# Substitutions in a minibinder against Rickettsiaceae YbeY

A phenylalanine, next to a lysine on a helix, marks one side of the site examined here on the endoribonuclease YbeY from Rickettsiaceae. The rest of the site includes strands and loops bearing aromatic and acidic side chains. All structures and binding outcomes described here were computed, and none was measured experimentally.

Target sequence: MKITVEIAFAEQEWDSYPEINKKQISLVVSDIMQRYKNFAKVQEFELSVLLTNNKQMQDLNKKFRQKDATTNVLSFSDVPIHWEQILEFEPYLDYMYLGDVAFGYETIKAEAAVAGIKFMDHFVHLLIHSILHLIGYDHMDDHSATIMQDLEIEILKRFSIASPY

Starting binder, 65 residues: DDDDELDARIDMIIIMLEADESAEDVDFLYAVLDIKAQFPDMTPEQKKRMYRRLRRAMRRIRRQQ

The two are predicted to dock like this:
Amino acid sequence: MKITVEIAFAEQEWDSYPEINKKQISLVVSDIMQRYKNFAKVQEFELSVLLTNNKQMQDLNKKFRQKDATTNVLSFSDVPIHWEQILEFEPYLDYMYLGDVAFGYETIKAEAAVAGIKFMDHFVHLLIHSILHLIGYDHMDDHSATIMQDLEIEILKRFSIASPY
Amino acid sequence: DDDDELDARIDMIIIMLEADESAEDVDFLYAVLDIKAQFPDMTPEQKKRMYRRLRRAMRRIRRQQ
Repeated sequence: MKITVEIAFAEQEWDSYPEINKKQISLVVSDIMQRYKNFAKVQEFELSVLLTNNKQMQDLNKKFRQKDATTNVLSFSDVPIHWEQILEFEPYLDYMYLGDVAFGYETIKAEAAVAGIKFMDHFVHLLIHSILHLIGYDHMDDHSATIMQDLEIEILKRFSIASPY
Repeated sequence: DDDDELDARIDMIIIMLEADESAEDVDFLYAVLDIKAQFPDMTPEQKKRMYRRLRRAMRRIRRQQ
């Protein structure tokens, strides 16, 4: 399984975190995708990551979500499934594009400070959260929220990060 | 023909990006999302072609700045 990650740096403060790179993001994506027998057979996955600021997050949210407000992360999935159907999905074995994810620096930093956790731990959690959204997880009701959160906790343990819940 | 329409849209976006002397890395994401909204049923090969062409265009633009 090859993971191709394209990262766009659109806010200089992200430079303070050299741990955020193609290798780290690829490890997270690979850990998630290898949990599913059907996805583990795919030769290449690709995603794009935008590391930006609150202004650009607000602009994206307004244009593509019709909400004129900033946010911490936006996920734009290219995988047309709901999480309940993941194992029934027949992926293209040569190549799949997962989607696009954008992260807003200032909101993420403020959230980490309020929660009293490391910025990098919060970012890795949001990265996991966003990738699960790309493959069809949601938290629209208590059942789907519990399933998604339990999986996030399990993956975070692989990266030595304590549960945020 | 959906391939012809997709290629024409990619061409137009690349022309617009290259004409904009202030084009930034975020404009790649805007372009991707705009094309995906217009062509929601792209095949994996069409998506790969779109991403490759847009990334190549952004690399050219960065070298010119």

Substitutions always refer to the binder. Each variant was built on, and compared with, the best design up to that point, called the incumbent.

## The binder's helices and connecting loop

The first variant, E24T+R55E, changed a loop residue and reversed a charge on helix 3. The starting design had no reliable placement on the target, so neither original residue had assignable contacts. Predicted affinity was lower. The variant could not be placed reliably either, which left the result without a structural explanation.

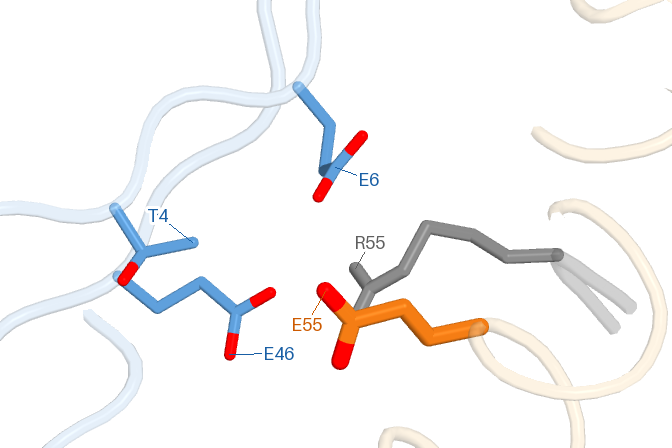
R55E near target T4, E6 and E46, with the old side chain in gray, the new one in orange and target residues in blue. Dashes in these pictures mark polar contacts in a single prediction; the text goes by what most predictions agree on, which may be fewer bonds.

Y30M+A37R altered helix 2 of the same starting design, again with no known contacts to lose. Predicted affinity rose, and the pair was carried forward. The binder now had a defined position: M30 lay against D59, L60 and F64 of the target helix, and R37 rested on F64, despite the nearby positive charge of target K63. A flexible methionine may fit this patch better than a rigid tyrosine ring, although neither substitution was tested alone.

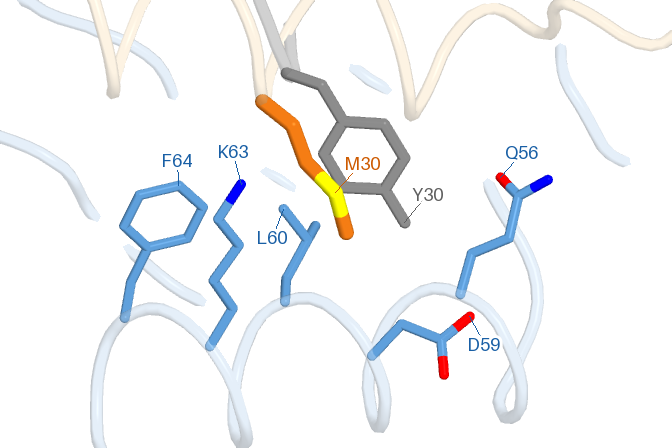
Y30M with target Q56, D59, L60, K63 and F64.

## Helix 3 and the target's strands

In the new incumbent, E24 hydrogen-bonded to target Q56 and K47 formed a salt bridge with target D78. Binder R55 paired with target E6 and E46 and hydrogen-bonded to S48. The variant E24L+K47R+R55A had lower predicted affinity. R47 kept the bridge, but L24 found no lasting partner and A55 merely lay against target E6. Contacts also shifted elsewhere, with binder R59 picking up target E6 and V26 leaving target L50 and L60. The polar bonds lost at positions 24 and 55 were a plausible cause.

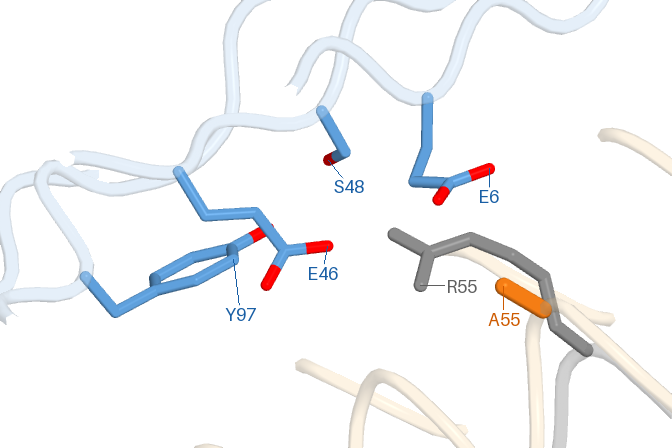
R55A with target E6, E46, S48 and Y97.

K47E+R52Q+R62Y replaced the lysine paired with target D78, an arginine that grazed target E44, and another with no persistent contact. Predicted affinity was far lower, and no dependable complex was modelled. A glutamate facing D78 would turn attraction into repulsion, making K47E the likeliest culprit, though all three substitutions removed positive charge.

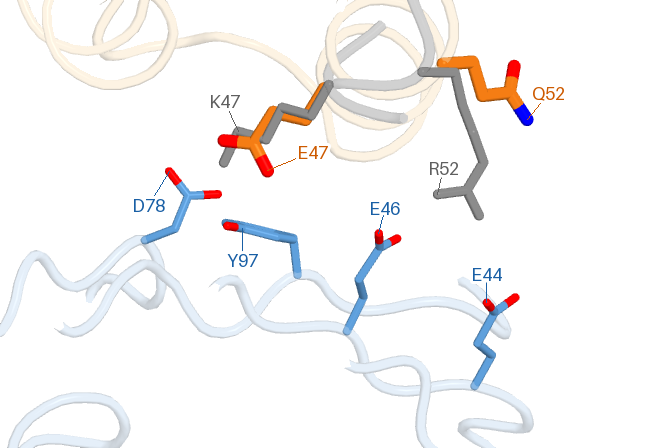
K47E and R52Q with target E44, E46, D78 and Y97.

K48R changed a lysine that bridged to target E44 and lay against target Y95. This single substitution gave higher predicted affinity and was retained. R48 kept both contacts, and binder P44 also came to rest on Y95. Arginine's broad, flat guanidinium group may suit a position between a carboxylate and an aromatic ring.

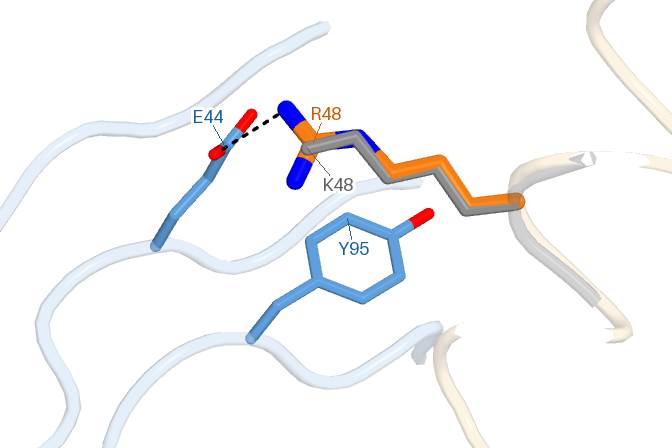
K48R with target E44 and Y95.

L29Y+K36I+R55N spanned helices 2 and 3. L29 had nestled against target L60 and D100, K36 had paired with target D78 and D100, and R55 had bonded to target E46 and S48 while touching E6. Predicted affinity fell steeply, and the binder's position became uncertain. Crowding by the larger tyrosine and the removal of positive charges from acidic partners could each have contributed.

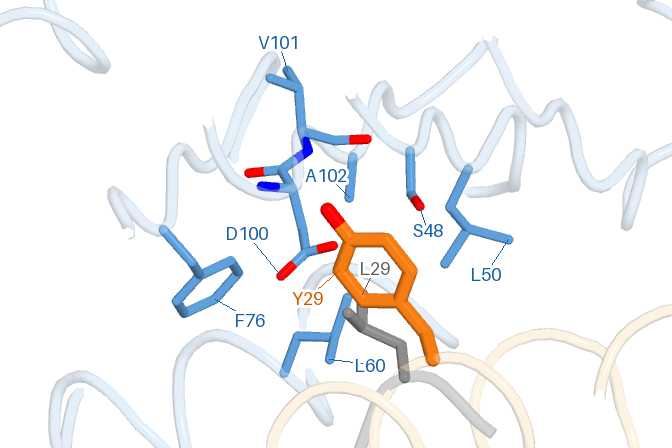
L29Y with target S48, L50, L60, F76, D100, V101 and A102.

R59K exchanged a helix 3 residue that had no lasting target contact in the incumbent. Predicted affinity was essentially unchanged, and the incumbent stayed. K59 made no lasting contact either, as expected for a charge-preserving change outside the interface.

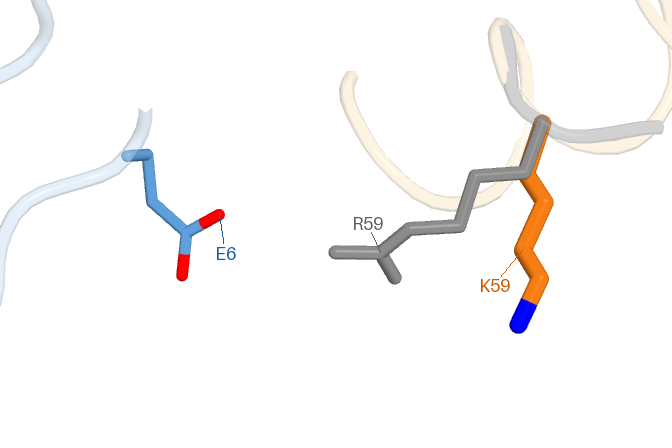
R59K with target E6.

## The target helix and the region around D78

V26I+Y51R changed a helix 2 valine touching target L50, Q56 and L60, and a helix 3 tyrosine that lay against target Y97 and hydrogen-bonded to D100. Predicted affinity stayed about level, so the pair was not adopted. The binder sat differently, with R51 bridging to target D78 and D100 and I26 out of regular contact. The electrostatic gain may have been offset by lost packing.

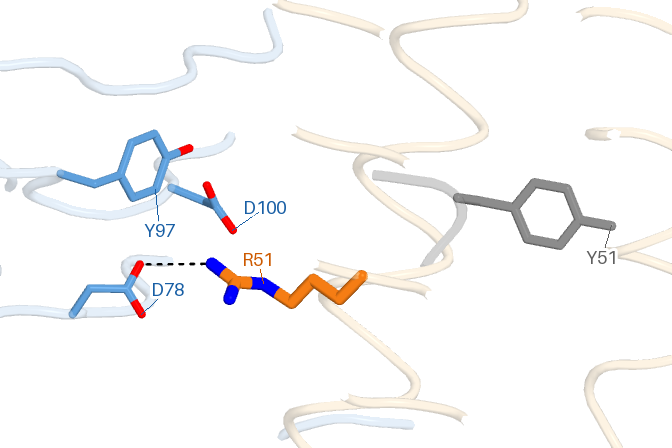
Y51R with target D78, Y97 and D100, the old binder superimposed on the new pose.

D34E lengthened a helix 2 side chain that formed a salt bridge with target K63. Predicted affinity was lower. E34 only brushed target K63 and F64, and binder R55 lost its hydrogen bond to target S48. In this background, the shorter aspartate appeared to place its charge better.

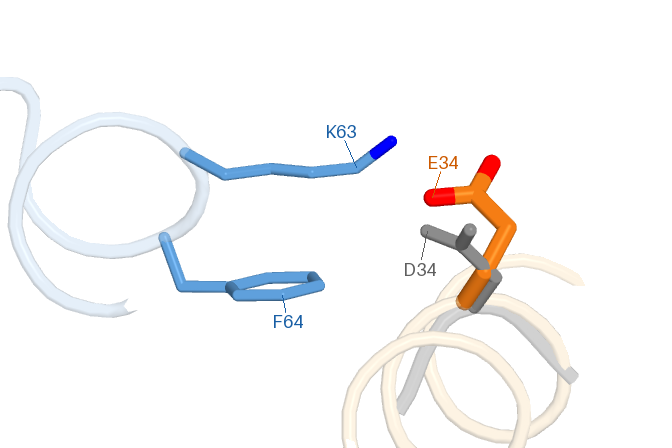
D34E with target K63 and F64.

V26I+K47R revisited the valine on target L50, Q56 and L60 and the lysine paired with target D78. Predicted affinity declined here too. I26 kept Q56 and L60 but lost L50, which binder L29 took up, while R47 added packing to the D78 bridge. Binder D34 reached target F64, and P44 left target Y95. These small exchanges did not clearly explain the decline.

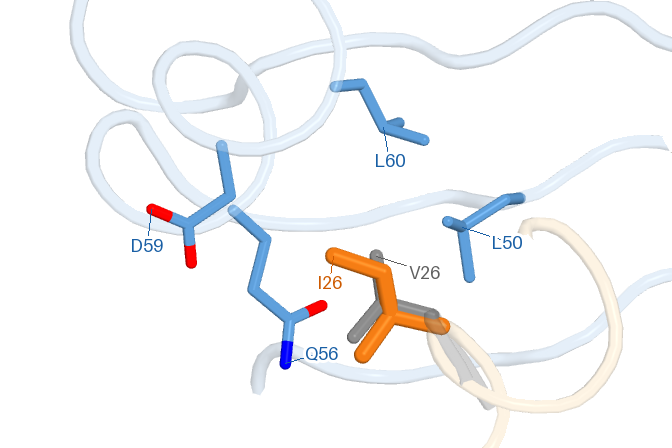
V26I with target L50, Q56, D59 and L60.

V26I+K47R+Y51R made the same two changes and also replaced the tyrosine lying on target Y97 and D100. Predicted affinity was higher, and all three entered the incumbent. I26 touched target Q56 and L60, both arginines bridged to D78, and R51 also paired with D100 while packing against and hydrogen-bonding to Y97. Binder K36 gave up target D100 and bonded to the backbone of S77. Since omitting either arginine had given no gain, the two probably worked together on this acidic patch. The contribution of I26 was never isolated.

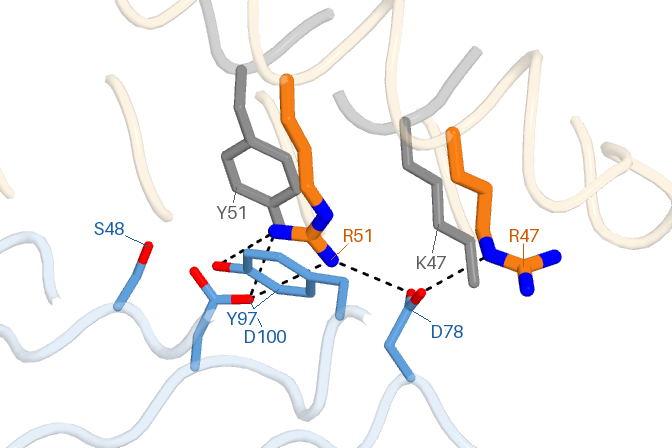
Y51R and K47R with target S48, D78, Y97 and D100.

## The interface and its surroundings

I13A+F28Y changed residues on helices 1 and 2, neither in regular contact with the target. Predicted affinity increased, and both were kept. The new residues also stayed clear of the target. Binder D34 gained contact with target F64, while R48 lost its bridge to target E44 and R55 its packing on E6. The contacts did not account for the gain, which may have reflected adjustments within the binder.

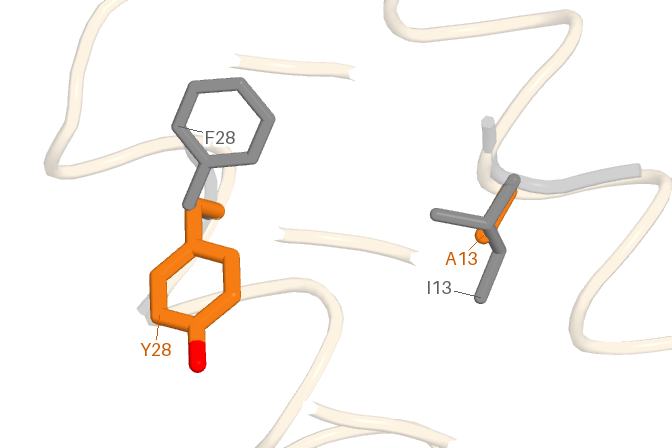
I13A and F28Y, with no target residue near enough to be drawn.

D34W+K36R+R47Y replaced the aspartate beside target K63 and F64 and the lysine and arginine that both bridged to target D78, the lysine also bonding to the S77 backbone. Predicted affinity was much lower, with no trustworthy binding position. Aromatic rings at 34 and 47 could not maintain the salt bridges and may have been too bulky. The effect of K36R could not be separated from theirs.

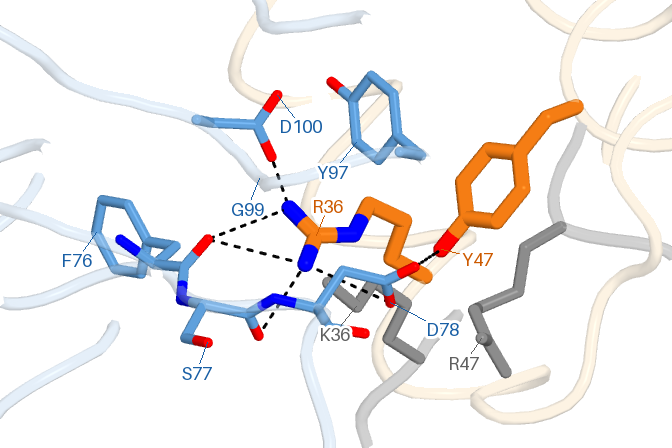
K36R and R47Y with target F76, S77, D78, Y97, G99 and D100.

Before L33N+K36L+R51N, L33 rested on target F64 and F76, and K36 held target S77 and D78. Binder R51 by now bridged to target D78, hydrogen-bonded to Y95 and lay on Y97. Predicted affinity dropped sharply, and the complex was no longer well defined. Placing a polar amide against the phenylalanines while removing positive charge beside D78 probably harmed both regions.

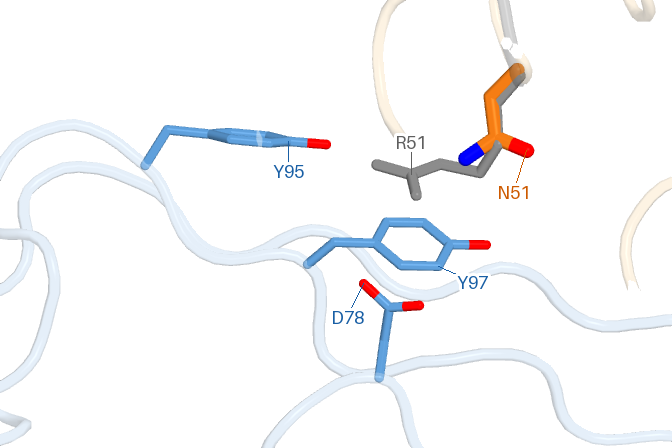
R51N with target D78, Y95 and Y97, the variant superimposed on the earlier design's pose.

D1V+M16E+D34E combined two positions that lacked lasting target contacts, at the N terminus and on helix 1, with the aspartate that bridged to target K63 and touched F64. The result was higher predicted affinity, and the substitutions were carried forward. V1 and E16 stayed off the target, E34 only skimmed K63 and F64, and the close approach of like charges between binder R37 and target K63 disappeared. That relief may have helped. Because D34E alone had lowered predicted affinity earlier, the gain may have depended on its companions or on the changed background.

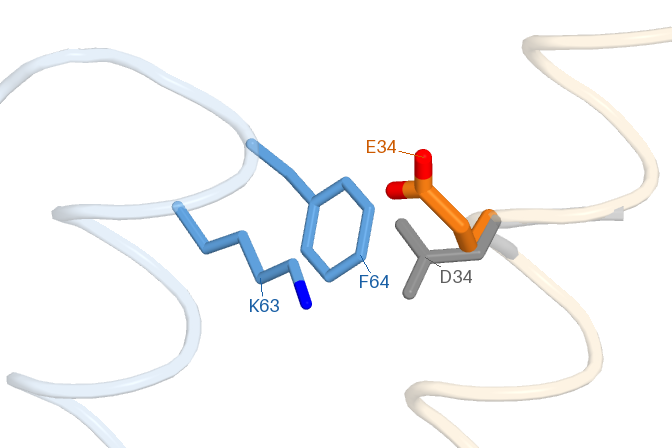
D34E with target K63 and F64.

L33Y+P44W put large rings in place of the leucine on target F64 and F76 and the helix 3 proline on target Y92. Predicted affinity was far lower, and the binder had no credible placement. Tyrosine may have overfilled the space between the phenylalanines, and tryptophan may have clashed or disturbed the start of helix 3.

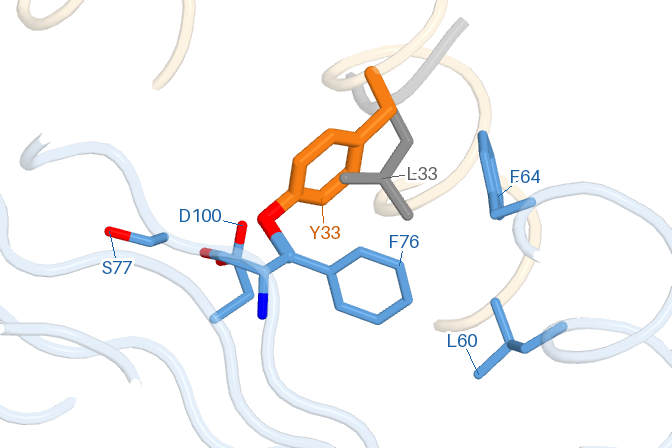
L33Y with target L60, F64, F76, S77 and D100.

## The complete interface

The best design overall was the incumbent formed by D1V+M16E+D34E. Its predicted affinity was far higher than that of the start, and its interface was modelled with confidence.

Final binder: VDDDELDARIDMAIIELEADESAEDIDYLMAVLEIKRQFPDMTPEQRRRMRRRLRRAMRRIRRQQ

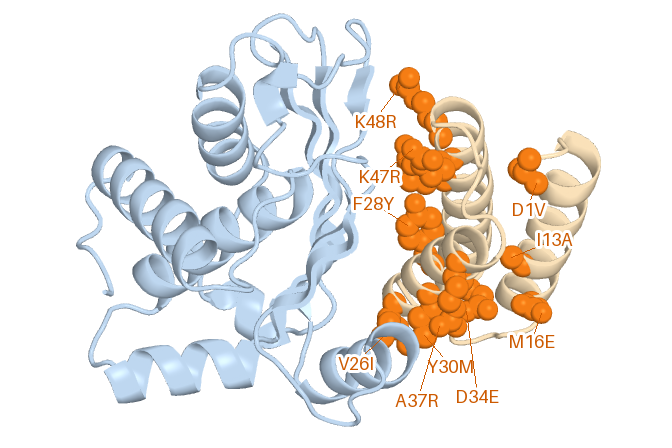
The final complex, with the target in pale blue, the binder in pale orange and side chains that differ from the start as orange spheres.

On helix 2, the predictions favored medium-sized nonpolar side chains. Binder I26, L29, M30 and L33 together covered target L60, F64 and F76. At the edges of this patch, binder E24 hydrogen-bonded to target Q56, D25 touched target A8, and R37 lay on target F64 while bonding to the K63 backbone.

Along the acidic strands and loop, the predictions favored long, positively charged side chains. Binder K36, R47 and R51 converged on target D78, and R55 bonded to target E46 and S48. The target's Y92, Y95 and Y97 supported binder P44, R48 and R51, respectively.

The predictions disfavored variants that removed or reversed the charge at binder positions 36, 47, 51 or 55, placed large rings at 29, 33, 34 or 44, or put asparagine at 33. These changes all came in combinations, so the blame on any single position remains an inference. Even conservative substitutions depended on their neighbors, and arginines at 47 and 51 were favored only together.